Mutating a minibinder against a DUF6883 domain

The target is a DUF6883 domain-containing protein from Acidobacteriota.

Target sequence: MEDQSRNVHPNALPNYQKAVIPRSKLEDYALNPAAKEGRHKARLFKSILGFEKSDWQKLEKVILDELPYHEAVLSGEGQYGKKYLVSLPVVGLNGNIAIVETVWIIRPETDYPSFVTPRRIRETR

Starting binder: QILTLKEFKDRLEFLLEGVDGEEKMMESILEQVKKQKGKTIKVVLYVKDENGKKREYTFNVKVN

All structures and outcomes here are computed predictions, not laboratory measurements.

The first variant makes R55E in the binder's second strand, where Arg55 lies against the target's Arg107, despite their like charges, and forms a salt bridge with its Glu109. The variant is expected to be a far weaker binder than the starting design, which remains the incumbent. No reliable complex is predicted. Arginines can stack their flat guanidinium groups, and losing such a contact may outweigh any gain from an opposite charge.

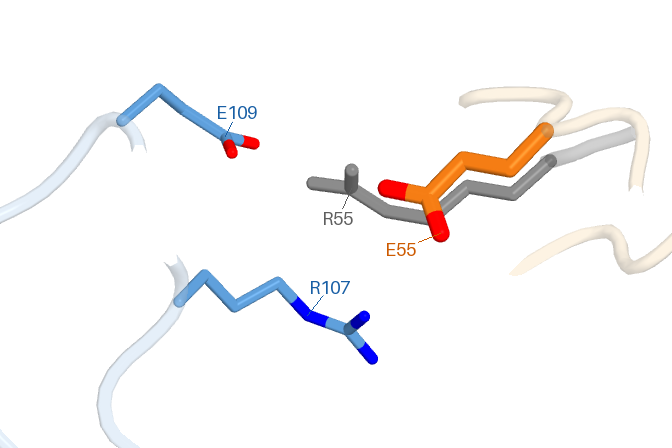
R55E overlaid on the earlier pose near target Arg107 and Glu109, with the old side chain gray, the new one orange and target residues blue. Dashes in these pictures mark polar contacts in a single prediction; the description keeps to bonds found in a majority of the models.

The next variant combines F14Y, E50Y and R55Q. Binder Phe14, in the first helix, rests on target Gly76, Tyr80 and Lys83; loop residue Glu50 touches target Pro22 and Ser114 and pairs with Arg107; Arg55 also meets Arg107. A much weaker binder is expected, and the model cannot place it with confidence. Removing both charged partners of Arg107 may be responsible, but the mutations cannot be judged separately.

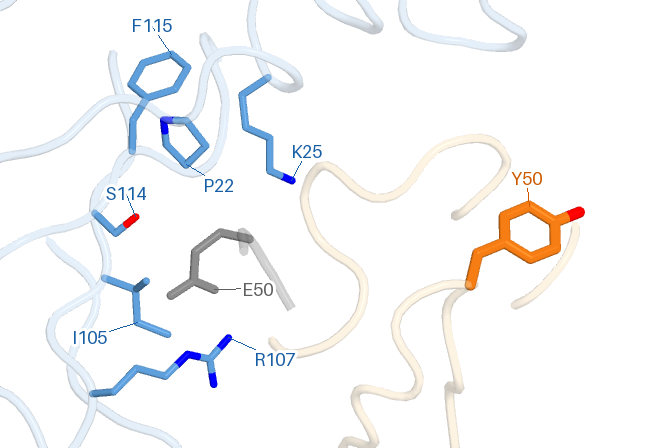
E50Y overlaid on the earlier pose among target Pro22, Lys25, Ile105, Arg107, Ser114 and Phe115.

G18E adds a side chain to a binder loop glycine whose backbone hydrogen-bonds to target Lys25. Predicted binding falls sharply, and no convincing pose remains. The loop probably needs glycine's small size or its unusual backbone angles.

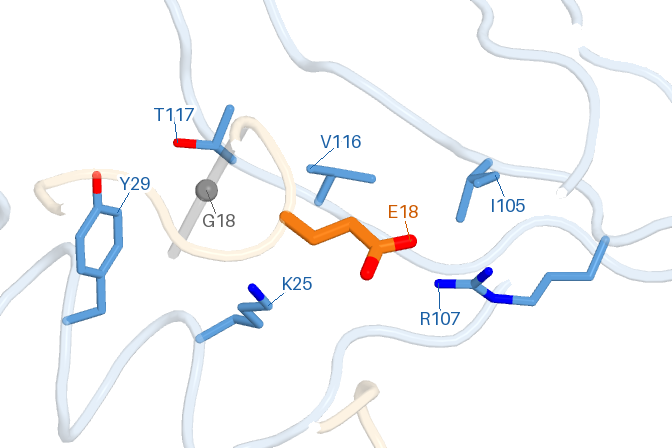
G18E overlaid on the earlier pose near target Lys25, Tyr29, Ile105, Arg107, Val116 and Thr117.

D20F, G21T and E50F come together. Binder Asp20, in the same loop, sits against target Tyr29, Ala35 and Lys36 and hydrogen-bonds to the backbone from Lys36 to Gly38. Gly21 bonds through its backbone to target Glu37, and Glu50 pairs with Arg107. This variant is expected to be a far weaker binder, with an uncertain placement. Phenylalanine cannot replace either carboxylate's polar bonds, though no single mutation can be blamed.

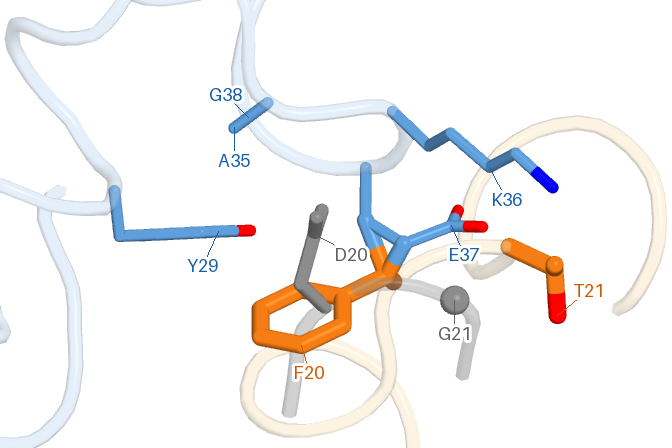
D20F and G21T beside target Tyr29, Ala35, Lys36, Glu37 and Gly38.

Y57R replaces a tyrosine in the binder's second strand that leans on target Tyr80 and hydrogen-bonds to Arg107. The prediction is for a much weaker binder, without a dependable pose. Losing the ring while bringing more positive charge toward Arg107 is a plausible cause.

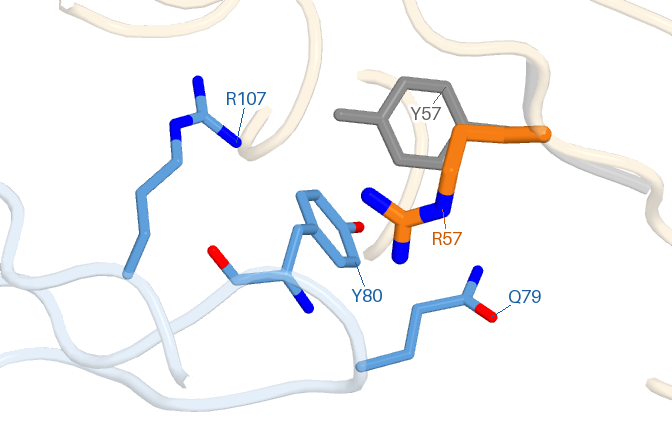
Y57R overlaid on the earlier pose near target Gln79, Tyr80 and Arg107.

L5E changes a leucine in the binder's first helix that has no consistent contact with the target. The variant is expected to be a stronger binder and becomes the incumbent. Glu5 also stays clear of the target, so contacts do not explain the gain.

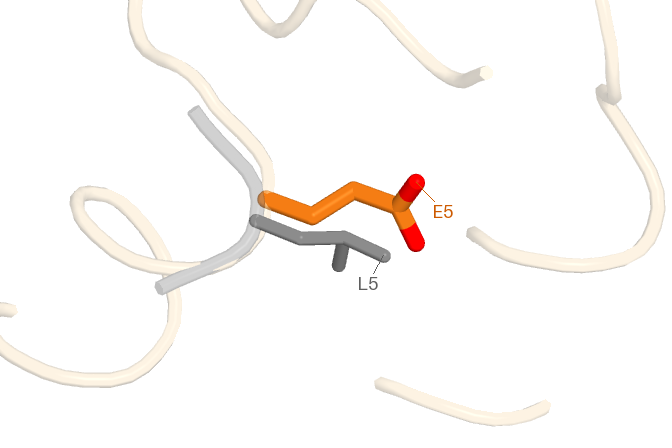
L5E, with no target residue close enough to draw.

R55K keeps the positive charge of binder Arg55, the neighbor of target Arg107 and Glu109. A far weaker binder is expected, and the complex is no longer confidently modelled. Charge alone seems insufficient, which fits a role for the guanidinium group that lysine, glutamine and glutamate all lack.

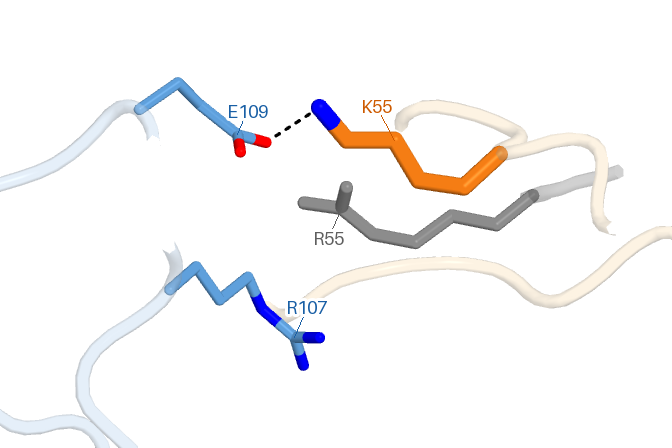
R55K beside target Arg107 and Glu109.

D49K reverses a charge in the binder's first strand, where Asp49 only grazes target Arg107. Predicted binding drops steeply, leaving no trustworthy pose. Repulsion between lysine and Arg107 could explain it, since charges act without close packing.

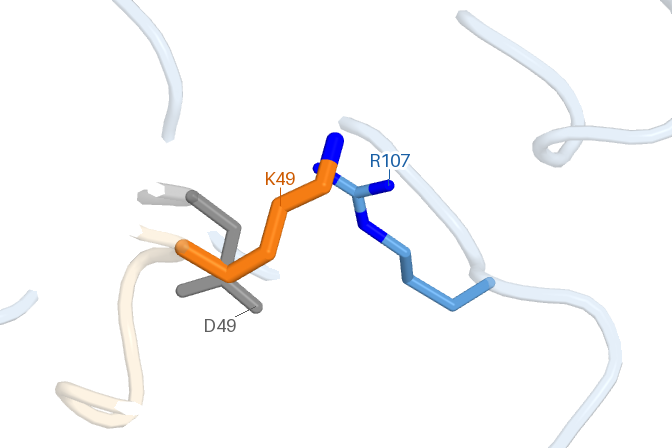
D49K overlaid on the earlier pose near target Arg107.

R11G removes a side chain from the binder's first helix that brushes target Gln79 and Tyr80. This is expected to give a stronger binder, and it joins L5E in the incumbent. Gly11 makes no regular contact, but binder Glu17 now reaches target Val116, Asp49 settles against Arg107, and Glu50 hydrogen-bonds to Tyr112. The binder may seat better without the long arginine. Its Arg55 loses the salt bridge to Glu109, which therefore appears dispensable.

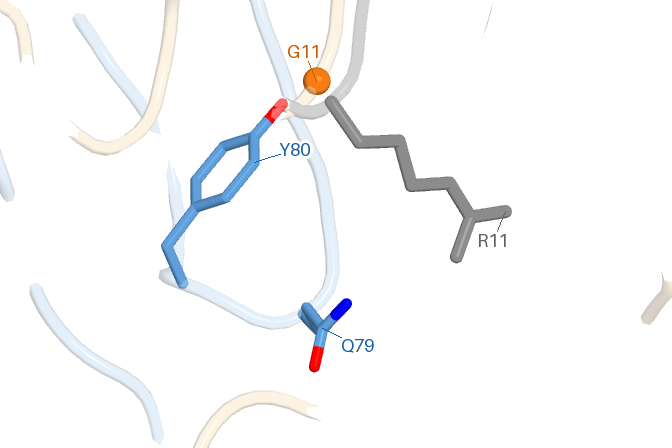
R11G near target Gln79 and Tyr80.

D20Q alters only the binder aspartate that bonds to the target backbone from Lys36 to Gly38. The result is expected to be a weaker binder, and the incumbent stands. Gln20 retains contact with target Tyr29 but none of those hydrogen bonds. A short carboxylate probably suits this stretch of backbone better than a longer amide or an aromatic ring.

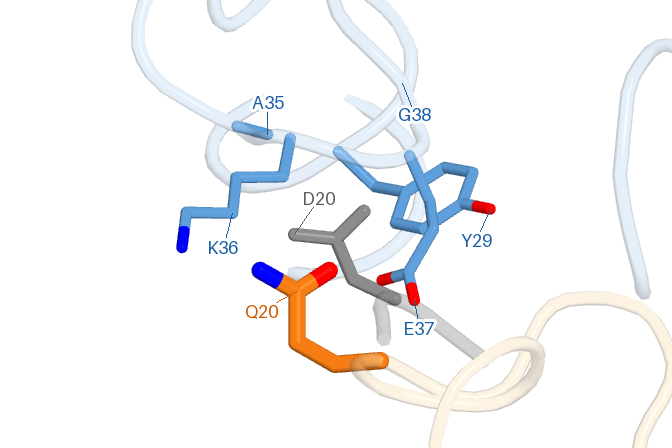
D20Q beside target Tyr29, Ala35, Lys36, Glu37 and Gly38.

N51E replaces a binder loop asparagine that hydrogen-bonds to target Tyr112. Again a weaker binder is expected. Glu51 hardly reaches Tyr112, and binder Asp49 no longer rests on Arg107. A further acid beside Asp49 and Glu50 may unsettle the loop.

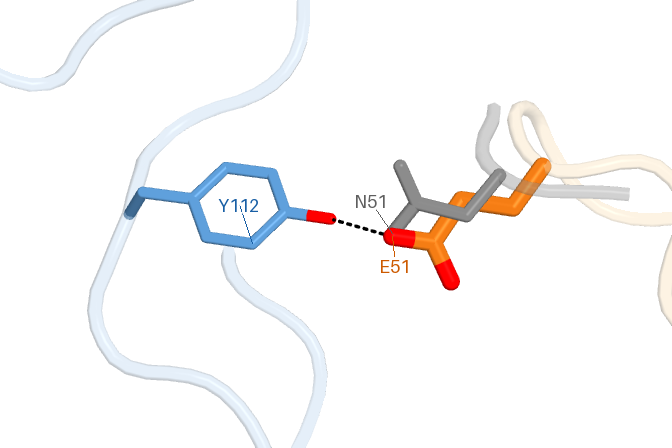
N51E beside target Tyr112.

E17L changes the binder loop glutamate that forms salt bridges with target Lys83 and Arg119 and lies across Val103, Val116 and Thr117. The variant is expected to be a far weaker binder, and its position on the target becomes uncertain. Leucine might suit the valines, but it would leave the basic residues without their partner.

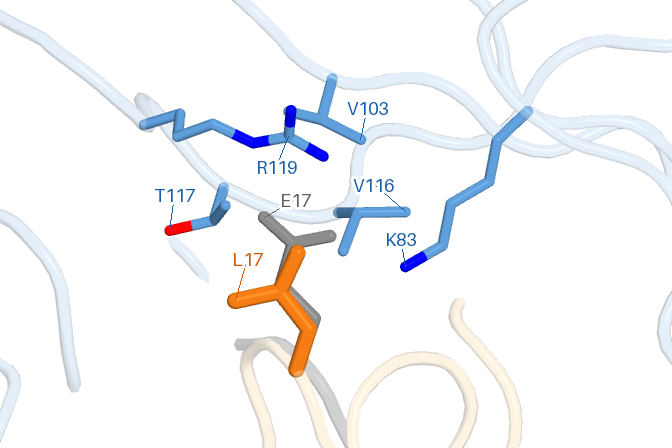
E17L overlaid on the earlier pose among target Lys83, Val103, Val116, Thr117 and Arg119.

F8L shrinks a residue in the binder's first helix that makes no lasting target contact. A stronger binder is expected, so the mutation is carried forward. Leu8 is also out of contact, yet binder Phe14 now meets target Ile105 and Glu50 meets Val20, while Tyr57 and Thr58 lose touch with target Gln79. Repacking within the binder may have adjusted the fit.

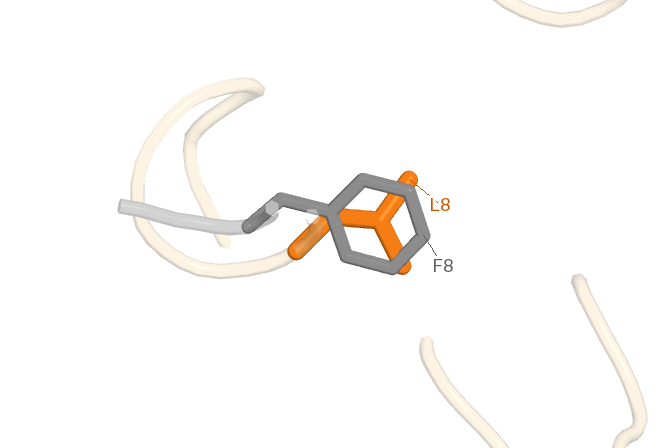
F8L, with no target residue within drawing distance.

E22G, E23N and F59L are made together. Binder Glu22 and Glu23 open the second helix and bond through their backbones to target Glu37, whose charge they share; Phe59, in the second strand, rests on target Tyr80. The combination is expected to be a stronger binder, and all three enter the incumbent. Gly22 and Asn23 keep the backbone bonds, binder Lys24 adds its own to Glu37, and Leu59 only skims Tyr80. Relief of repulsion near Glu37 is a likely contribution, although no variant isolates it.

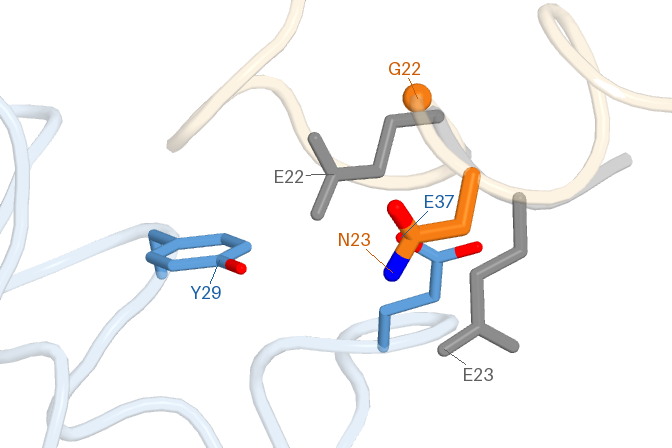
E22G and E23N near target Tyr29 and Glu37.

F14I replaces the binder ring that now lies against target Tyr80, Gly81, Lys83 and Ile105. The expectation is a much weaker binder, for which no credible complex emerges. Isoleucine is hydrophobic too, but its short, branched shape probably cannot cover the same surface.

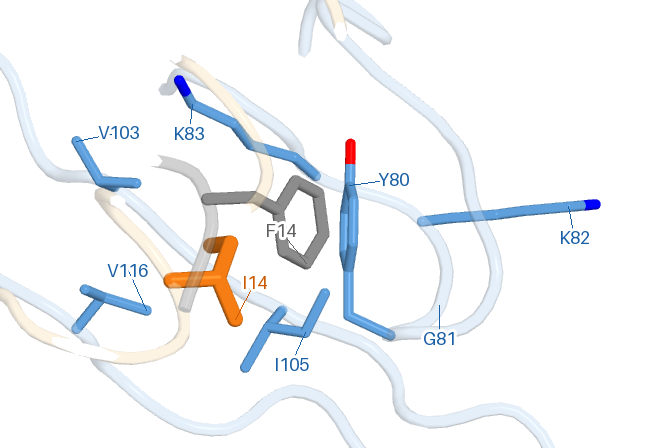
F14I among target Tyr80, Gly81, Lys82, Lys83, Val103, Ile105 and Val116.

L59G removes the binder side chain that skims target Tyr80. The variant is expected to be a weaker binder and is set aside. Gly59 has no steady contact, although binder Glu50 regains target Pro22. Glycine is a poor strand former, so the cost may lie in the binder's own fold.

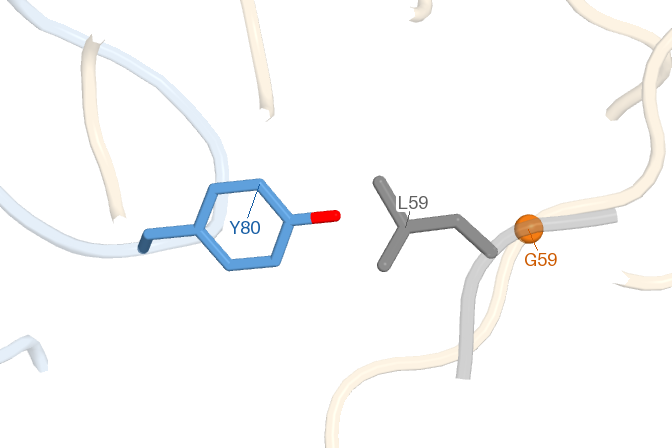
L59G near target Tyr80.

E13D shortens an acid in the binder's first helix that lightly touches target Lys83. It is expected to be about as strong a binder as the incumbent, which is retained. Asp13 keeps the charge and the glancing contact, suggesting that length matters little here.

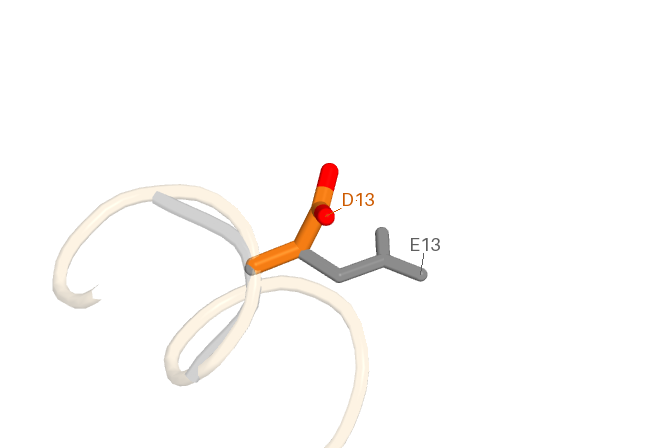
E13D, with no target residue near enough to show.

The best design carries L5E, F8L, R11G, E22G, E23N and F59L. It is expected to be a far stronger binder than the starting design, and its interface is confidently predicted.

Final binder: QILTEKELKDGLEFLLEGVDGGNKMMESILEQVKKQKGKTIKVVLYVKDENGKKREYTLNVKVN

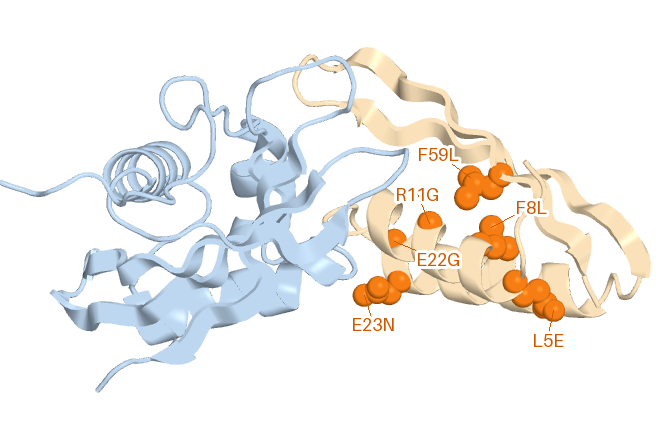
The final complex, with the target pale blue, the binder pale orange and side chains that differ from the start as orange spheres.

The predictions favor a binder that keeps its central contacts: phenylalanine at 14 against target Tyr80, Lys83 and Ile105, glutamate at 17 between Lys83 and Arg119, glycine at 18 beside Lys25, and aspartate at 20 against the backbone from Lys36 to Gly38. Binder residues 21 to 24 offer backbone hydrogen bonds to target Glu37, apparently best without acids at 22 and 23. Around target Arg107, the favored arrangement is Asp49, Glu50 and specifically arginine at 55, with Asn51 near target Tyr112 and Tyr57 on Tyr80.

The predictions argue against new positive charge near Arg107, a further acid at 51, loss of the carboxylates at 17 or 20, isoleucine at 14 and glycine at 59. The computed gains come instead from binder positions 5, 8 and 11, which scarcely touch the target, and from the joint change at 22, 23 and 59.